Reading a binder interface on an Hsp90 activator homologue, one edit at a time

A tryptophan sits on a helix near one end of this site, with acidic residues close by in the chain and a broad aromatic face for a binder to use. The target is an Activator of Hsp90 ATPase homologue 1/2-like C-terminal domain-containing protein from Mycobacteriaceae, and the binder is a 90-residue minibinder made mostly of helices. Everything here is computed: the structures are models, each verdict on binding is a prediction made from the modelled interface, and nothing has been measured.

Target sequence: MSSDRIEKTVLLNAPLDRVWRAISDSDQFGQWFGMRFDGPFVAGATVTGTLTPTTVDEAVAAEQEPYAGVSDTWEIVAVEAPRRLAFRWHPAGLEEGSELTTLVEFTLTETPDGVLLRVVESGFDALPADRRRSAFDDHSEGWGKQVQLVSRYLTSGRLP

Starting binder sequence: DEREREFRRLLEEVTPEFRKFLAIIRLLRRLFPGDDAELTSLFKALRARFRAYLRRRLGGFLSDEEIERLFHRLIRRYGGSPPFAFFRNR

Backbone model:
């Protein structure tokens, strides 16, 4: 099985514009994802995210707590309203100072049954061989949980 | 440079205690499944205790900002993928 690409999907019962704001607005993204960003998501910009446990799931928040305050710098690749967000970030476990990144893409597709969110992370084959499997497995499990947090956010975060 | 080499030496010096910190976190997760609020409280206390250890051991050599950066390097190197924050049982 290829370890270069992770794909997770979730069908969201919310209007496209609500789903788009939940992923494209860095404050909303951070509430469900568990991160506070120092600026908006703008294509070509770099933002620093600081881990701040999610507000939408107590169990996930507890698991994030040991890491609270840790930061990463994301490169925002695309913000193509209302359907595509893409960014690069740094897998854990690499040597200090590594510039290696993976690409994360969020896409939204309207269907008769709701808005399909698709999250794809790719580029794991460029990682050192001894780190590749662990990074892929950690991120695959993580994205599986994270797409469920988006759904929880949308049902609890109807406010403006 | 010479400051970065000193920082790396200090990082290696405290690495054994950081590994103990992680081992305790993993043990508590196994012992108290489903006790999310209590685990959150314990993890906050453990993180504060480890940061206090770093200040005691390294405060004469590093600023508070440098100590925080060192803690983040330890987490990123040994703690898994922080945004996902899941210690798998290995």
């Amino acid at each position: 099985m290829s370890s270069d690409r992770i794909e997770k999907t979730v069908l969201l019962n919310a209007p496209l514009d609500r789903v788009w704001r939940a992923i494209s607005d860095s404050d909303q993204f951070g509430q469900w994802f568990g991160m506070r960003f120092d600026g908006p998501f703008v294509a070509g910009a770099t933002v620093t995210g600081t881990l701040t446990p999610t507000t939408v799931d107590e169990a996930v928040a507890a698991e994030q707590e040991p890491y609270a305050g840790v930061s990463d710098t994301w490169e925002i690749v695309a913000v193509e309203a209302p359907r595509r967000l893409a960014f690069r970030w740094h897998p854990a476990g690499l040597e200090e100072g590594s510039e290696l990144t993976t690409l994360v893409e969020f896409t939204l597709t309207e269907t008769p049954d709701g808005v399909l969110l698709r999250v794809v992370e790719s580029g794991f084959d460029a990682l050192p061989a001894d780190r590749r499997r662990s990074a892929f497995d950690d991120h695959s499990e993580g994205w599986g949980k994270q797409v469920q947090l988006v759904s929880r956010y949308l049902t609890s975060g109807r406010l403006p | 440079d010479e400051r970065e080499r000193e920082f790396r030496r200090l990082l290696e010096e405290v690495t054994p205690e950081f590994r103990k910190f992680l081992a305790i976190i993993r043990l508590l997760r196994r012992l108290f499944p489903g006790d999310d609020a209590e685990l959150t409280s314990l993890f906050k206390a453990l993180r504060a205790r480890f940061r206090a250890y770093l200040r005691r051991r390294l405060g004469g050599f590093l600023s508070d900002e440098e100590i925080e950066r060192l803690f983040h390097r330890l987490i990123r190197r040994y703690g898994g993928s922080p945004p996902f924050a899941f210690f798998r049982n290995r």

The tryptophan is W143. In the starting model, the binder's F84 lies against it and also meets the target's W89, H139, G142 and Q146. Elsewhere, the binder's second helix runs past the target's E58, A59, A62, E65 and P66, while its third helix meets the strand residues G69, V70 and D72. Acidic residues are common on the target side, and several binder arginines pair with them. Each variant below changes the parent, meaning the best design so far, and an edit is kept only if the prediction improves.

Does L11V leave the binding affinity of the binder intact? L11 is on the binder's first helix and has no lasting contact with the target. The edit trims one greasy side chain to a slightly smaller one.

Result: Yes, predicted affinity is about the same, and the parent stays as it is. V11 doesn't reach the target either. The binder's R47 picks up a hydrogen bond to the backbone of the target's A68, with no clear benefit. A small change away from the interface probably has little to act on.

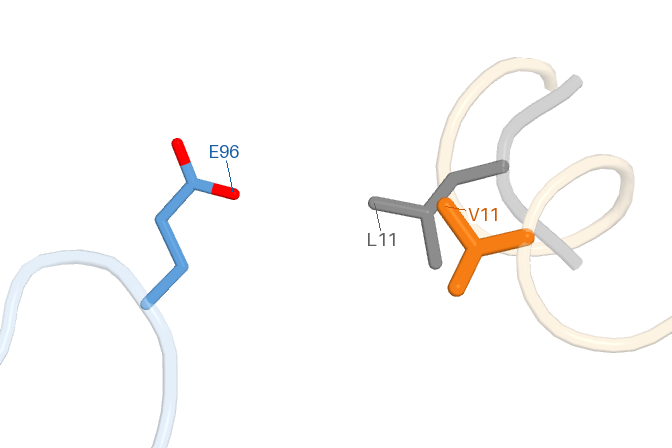
Close-up of L11V, with the old side chain gray, the new one orange and the target's E96 blue. Only one of the repeated predictions is pictured each time, with dashes for its possible hydrogen bonds; some don't hold up in repeat predictions, and the text doesn't count them.

Should D36P be avoided? D36 sits on the binder's second helix, where it rests against the target's E58 and A59.

Result: No, it is predicted to boost binding by a large margin, and D36P joins the parent. P36 touches the same two target residues, so the gain doesn't come from new partners at this position. A likely reason is charge: aspartate places a negative group beside the acidic E58, and proline removes it.

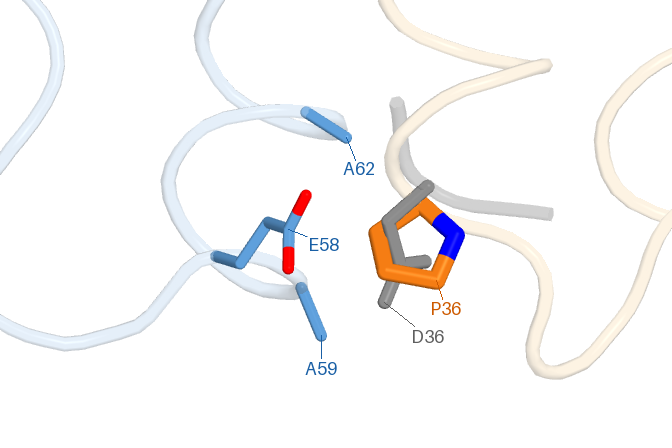
Close-up of D36P beside the target's E58, A59 and A62.

Would F84N tighten or loosen the grip on the target? F84, in the binder's C-terminal loop, is the residue that lies against W143, along with W89, H139, G142 and Q146.

Result: Loosen it, according to the prediction, so the parent keeps F84. N84 holds on to G142 alone. Nearby, the binder's P83 loses a backbone hydrogen bond to the target's Q64, and A85 drops its contact with E63. Asparagine is smaller, polar and not aromatic, so it probably can't replace phenylalanine beside two tryptophans.

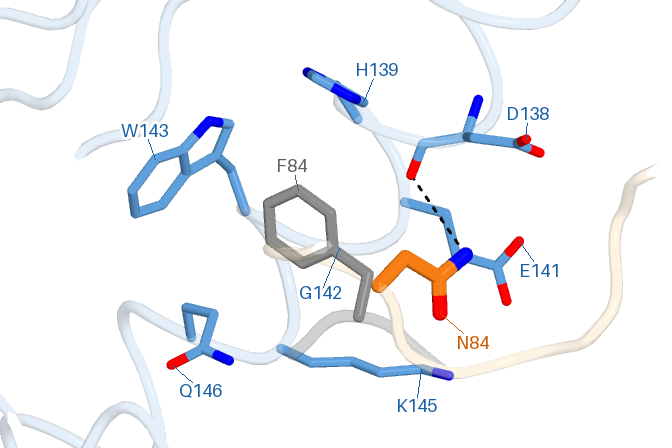
Close-up of F84N among the target's W89 neighbours H139, G142, W143 and Q146.

Would ordering F43G give me a better binder than I have now? F43 is on the binder's second helix and covers the target's A62, E65 and P66.

Result: No, a worse binder is predicted, and the edit is dropped. Glycine has no side chain, and only a faint touch on P66 remains. The loss of a large nonpolar surface is the likely cause.

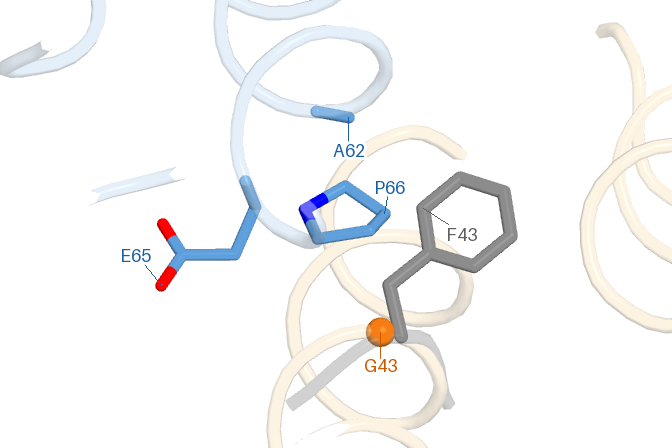
Close-up of F43G beside the target's A62, E65 and P66.

Does T40N leave the binding affinity of the binder intact? T40 is one helical turn before F43 and rests against the target's E65.

Result: No, predicted affinity drops sharply, and the parent keeps T40. N40 touches A62 instead of E65, while the binder's R47 gains contact with A68, including a hydrogen bond to its backbone. Asparagine is bulkier and more polar than threonine, which may suit A62 poorly, but the contacts don't really explain so large a fall.

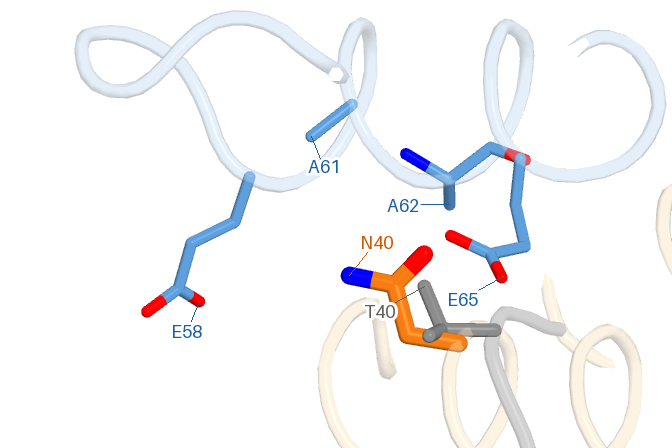
Close-up of T40N beside the target's E58, A61, A62 and E65.

Should A48E and F87G, made together, be avoided? A48 is on the binder's second helix and has no lasting contact with the target. F87, in the C-terminal loop, lies against the target's E141 and G142.

Result: No, the pair is predicted to improve binding, and both edits join the parent. Neither new residue makes a lasting contact of its own. The binder's R76 gains a hydrogen bond to the backbone of the target's S71, and the backbone of S81 gains one to Y67, while P83 trades M35 for Q64 and A85 loses E63. The contacts don't show which edit helps, or why.

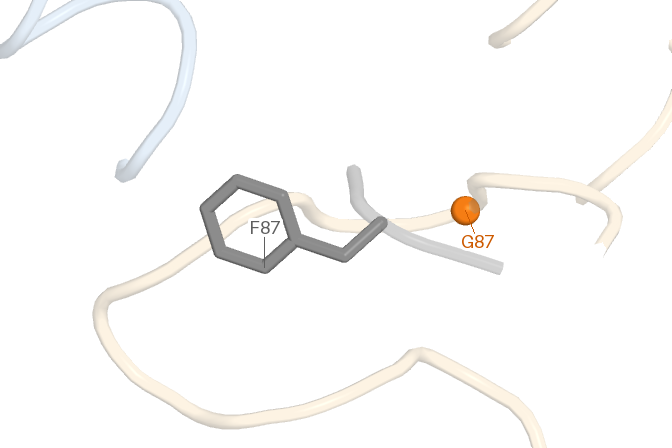
Close-up of F87G, with the old binder laid onto the new pose and no target residue close enough to be drawn.

Would G80P tighten or loosen the grip on the target? G80 is in the loop after the binder's third helix and only grazes the target's Y67, A92, G93 and D138.

Result: Tighten it, by prediction, and G80P joins the parent. P80 now rests against Y67, and the binder's I25 reaches the same tyrosine. Some hydrogen bonds go, including those to Y67 from the backbones of G79 and S81, while H72 and R76 gain bonds to the backbones of G69 and H90. Proline's nonpolar ring probably offers the tyrosine more surface than glycine can.

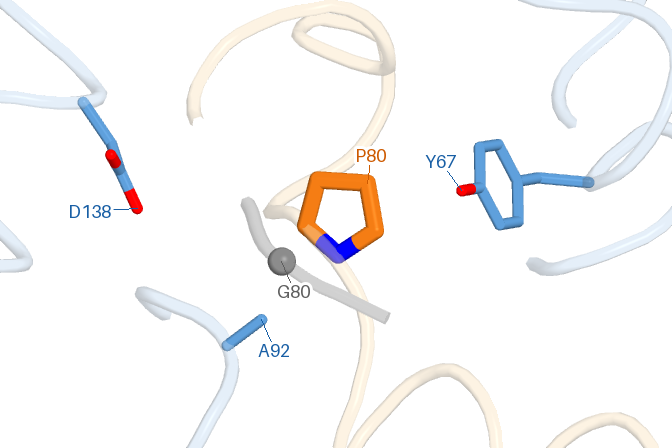
Close-up of G80P near the target's Y67, A92 and D138.

Would ordering F21V with A85R give me a better binder than I have now? F21, on the binder's first helix, just reaches the target's P66. A85, in the C-terminal loop, fits against the target's E63, Q64 and Y67.

Result: No, a worse binder is predicted, and neither edit is kept. V21 loses its slight touch, and R85 leaves its three partners to lie along K145. Two positive charges side by side may well repel, though the pair can't show how much each edit costs.

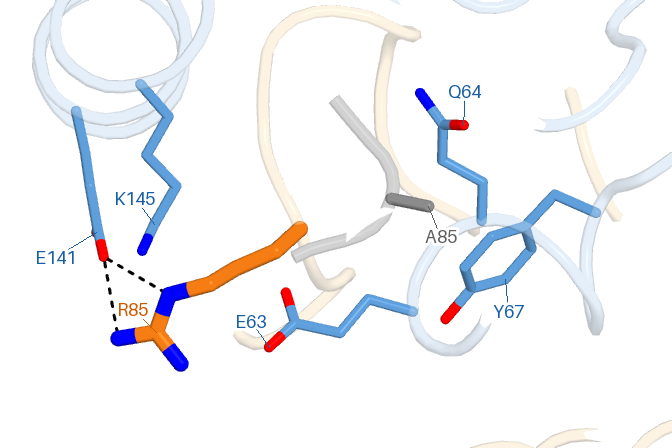
Close-up of A85R near the target's E63, Q64, Y67, E141 and K145.

Does I75V, combined with G87P, leave the binding affinity of the binder intact? I75 is on the binder's third helix, against the target's Y67 and V70. G87, in the C-terminal loop, only brushes D138 and E141.

Result: Yes, predicted affinity is about the same, and the parent stands. V75 keeps both of its partners, as might be expected from a similar nonpolar side chain. P87 settles against E141, and the binder's R88 gains a salt bridge with E63, while F86 leaves K145. Since the edits come together, one could be masking the other.

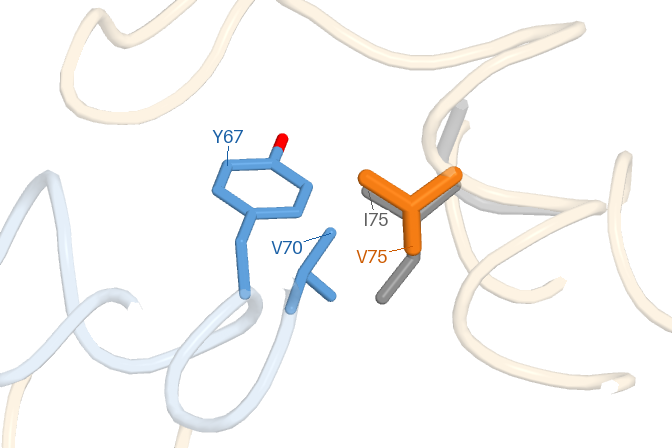
Close-up of I75V beside the target's Y67 and V70.

Should R29K be avoided? R29, on the binder's first helix, forms a salt bridge with the target's E63.

Result: Not necessarily; the prediction is neutral, and the parent keeps R29. K29 still lies against E63, though the model no longer shows a salt bridge. Lysine keeps the positive charge next to an acid, which is probably why little changes.

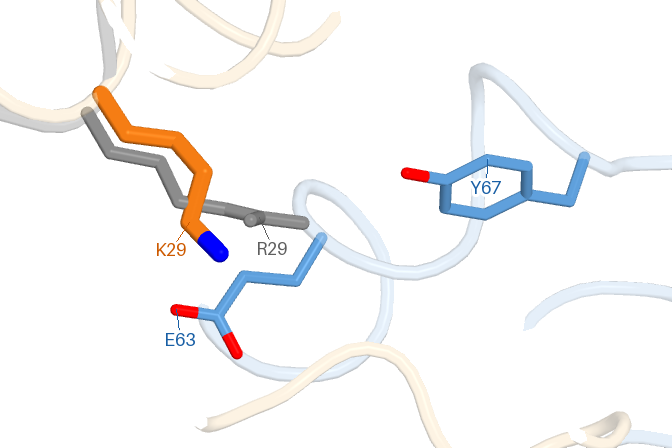
Close-up of R29K beside the target's E63 and Y67.

Would L22Y together with R88Y tighten or loosen the grip on the target? L22, on the binder's first helix, lightly touches the target's Y67. R88, near the end of the C-terminal loop, forms a salt bridge with D137.

Result: Loosen it, by prediction, and the pair is set aside. Y22 makes fuller contact with Y67, and Y88 rests against D138, with a hydrogen bond from its own backbone. Neither replaces the salt bridge. Losing a positive charge in an acidic corner is a plausible cost, but the pair doesn't isolate it.

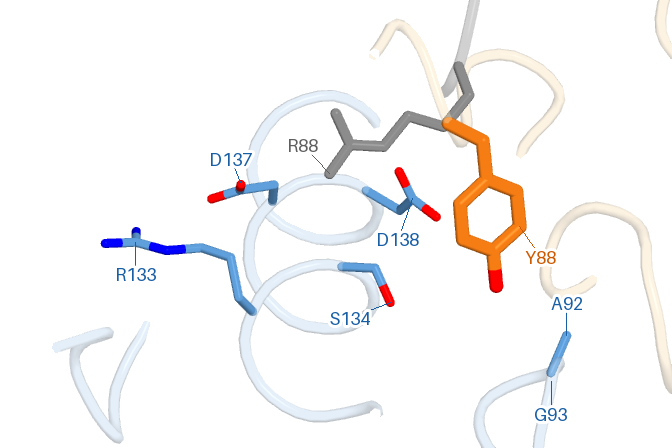
Close-up of R88Y near the target's D137, D138, R133 and S134.

Would ordering T40F with F84N give me a better binder than I have now? T40 touches the target's E65, and F84 still spans W89, H139, G142, W143 and Q146.

Result: No, a worse binder is predicted, and the parent is unchanged. F40 keeps E65 and adds A62, while N84 holds only E141 and G142, with a hydrogen bond to E141. F84N also lowers the prediction when made alone, so losing the aromatic ring beside the tryptophans is the likelier problem. What T40F does by itself stays open.

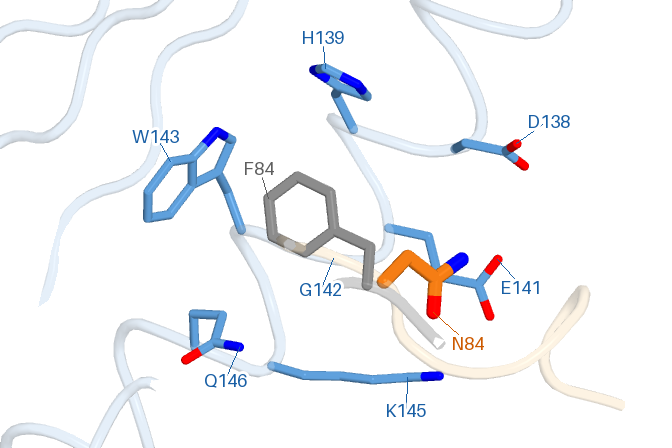
Close-up of F84N near the target's H139, E141, G142, W143 and Q146.

Does K44T, paired with S81D, leave the binding affinity of the binder intact? K44, on the binder's second helix, lies along the target's E65. S81, in the loop after the third helix, contacts H139 and hydrogen-bonds to it and to the backbone of A92.

Result: No, predicted affinity drops, and neither edit is carried forward. T44 makes a hydrogen bond to E65. D81 keeps both of the old hydrogen bonds and adds contact with P91 and A92. K44T does remove a positive charge beside an acid, which may contribute, but the contacts don't settle which edit does the harm.

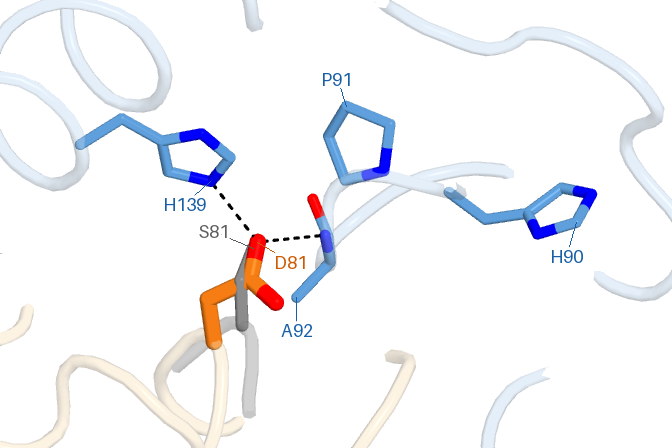
Close-up of S81D near the target's H90, P91, A92 and H139.

Should G79D be avoided? G79 comes just before P80 in the binder's loop and only skims the target's A92.

Result: Yes, predicted binding drops sharply, and the parent keeps G79. D79 does gain contact with Y67 and a hydrogen bond to it. In exchange, I25 and P80 both lose that tyrosine, and R76 comes away from V70. A charged group probably fits poorly where nonpolar side chains had gathered around Y67.

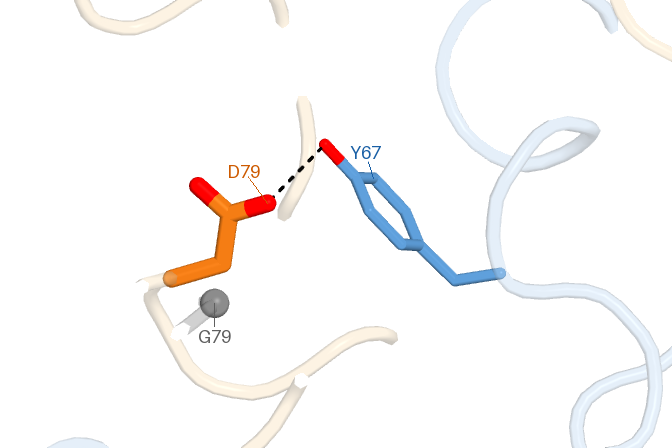
Close-up of G79D beside the target's Y67.

Would R29V with F43K tighten or loosen the grip on the target? R29 pairs with the target's E63, and F43 covers A62, E65 and P66.

Result: Loosen it, and by a large margin in the prediction. The parent stays. The model can't place either new side chain reliably against the target, so there are no new contacts to interpret. The pair removes a positive charge facing E63 and an aromatic ring from the P66 area, and either loss could matter.

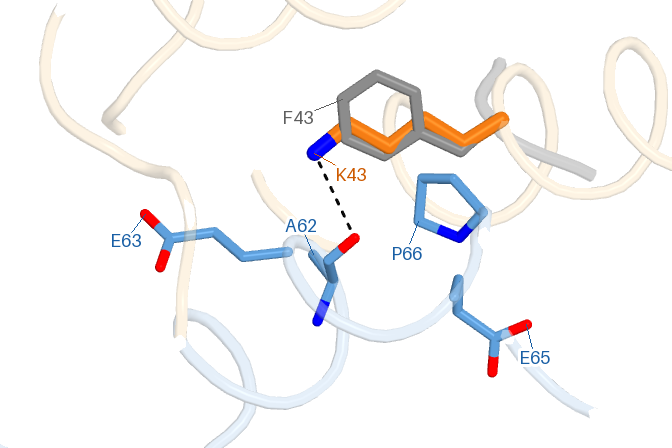
Close-up of F43K near the target's A62, E63, E65 and P66.

Would ordering G79I give me a better binder than I have now? This edit returns to G79, which has only that slight touch on A92.

Result: No, an equivalent binder is predicted, so the parent isn't replaced. I79 rests against Y67, much as the aspartate does, but without a charge, which may be why it is tolerated. Its contact seems to be offset elsewhere: H72 loses its hydrogen bond to the backbone of G69, and R73 loses its salt bridge with E96.

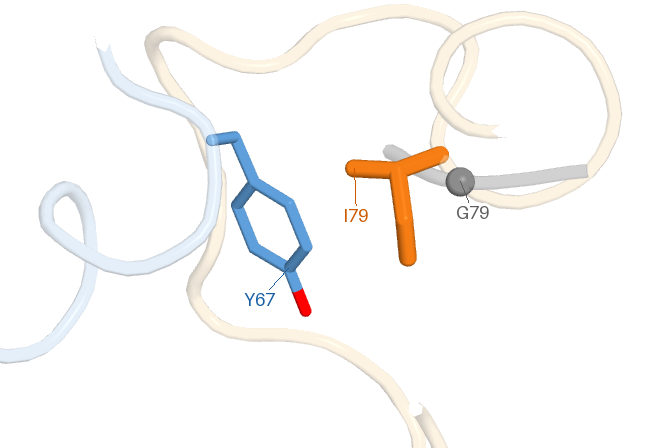
Close-up of G79I beside the target's Y67.

Does R76Q leave the binding affinity of the binder intact? R76, on the binder's third helix, lies against the target's V70, hydrogen-bonds to the backbone of H90 and pairs backbone to backbone with G93.

Result: No, predicted affinity drops, and the parent keeps R76. Q76 retains only the backbone pairing with G93. Glutamine is shorter and uncharged, so it probably can't cover the same ground.

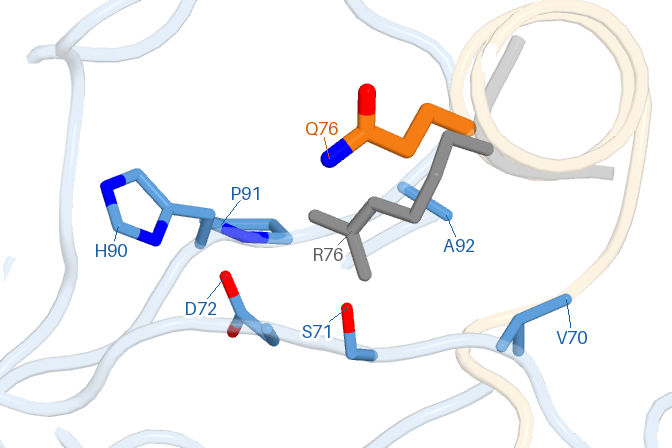
Close-up of R76Q near the target's V70, S71, D72, H90, P91 and A92.

Should R51T be avoided? R51, toward the end of the binder's second helix, barely grazes the target's A68.

Result: Not necessarily; it's neutral by prediction, and the parent is kept. T51 loses that slight touch. The binder's R47 swaps its salt bridge with E65 for hydrogen bonds to the backbones of P66 and A68. With so little contact to begin with, a shorter side chain probably costs little.

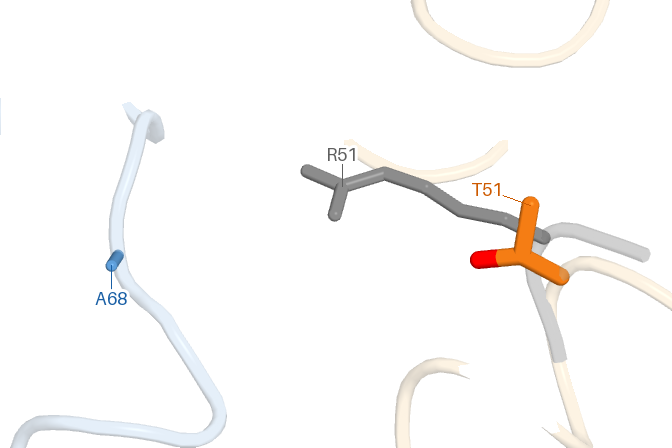
Close-up of R51T beside the target's A68.

The best design by prediction is therefore the starting binder with D36P, A48E, F87G and G80P, and it is predicted to bind far better than the start.

Final binder sequence: DEREREFRRLLEEVTPEFRKFLAIIRLLRRLFPGDPAELTSLFKALRERFRAYLRRRLGGFLSDEEIERLFHRLIRRYGPSPPFAFGRNR

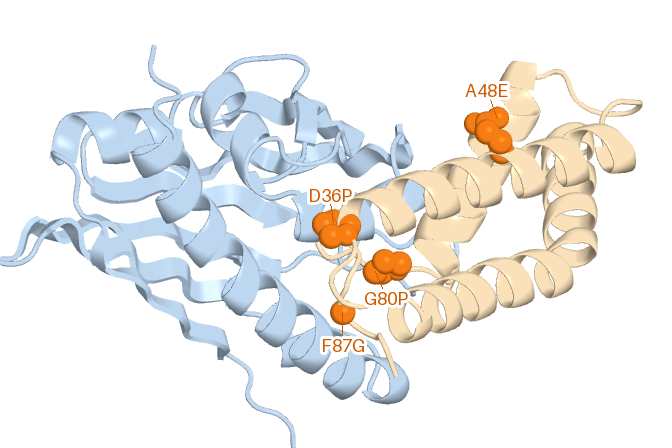
The whole final complex, with the target pale blue, the binder pale orange and the side chains that differ from the start as orange spheres.

What does this target want from a binder? The predictions favor an aromatic side chain at position 84, against the target's W89 and W143; asparagine does worse there, both alone and alongside T40F. They also favor phenylalanine at 43, over A62 and P66. Glycine does worse there, and lysine fails in company with R29V, so its own share is unknown.

Around the target's Y67, nonpolar contact looks useful. Proline is favored over glycine at 80, and at 79 isoleucine is tolerated where aspartate is strongly disfavored. Valine at 75 seems acceptable, though it was tried only with G87P.

Charge is the other theme. The target's acids suit positive side chains: arginine or lysine at 29 facing E63, and arginine at 76, where glutamine does worse. Keeping K44 and R88 is sensible but less certain, because both were changed only in pairs. The same logic warns against negative charge near E58, where proline is much preferred to aspartate at 36, and perhaps against positive charge near K145, as with arginine at 85.

Some positions call for restraint. Threonine at 40 is best left alone, since asparagine is strongly disfavored and phenylalanine hasn't been tested by itself. Positions 11 and 51 tolerate the small changes tried and offer little to gain. A48E and F87G help as a pair, for reasons the contacts don't reveal. The broader habit worth learning is to ask what a new contact displaces: G79D gains a hydrogen bond and still comes out far behind.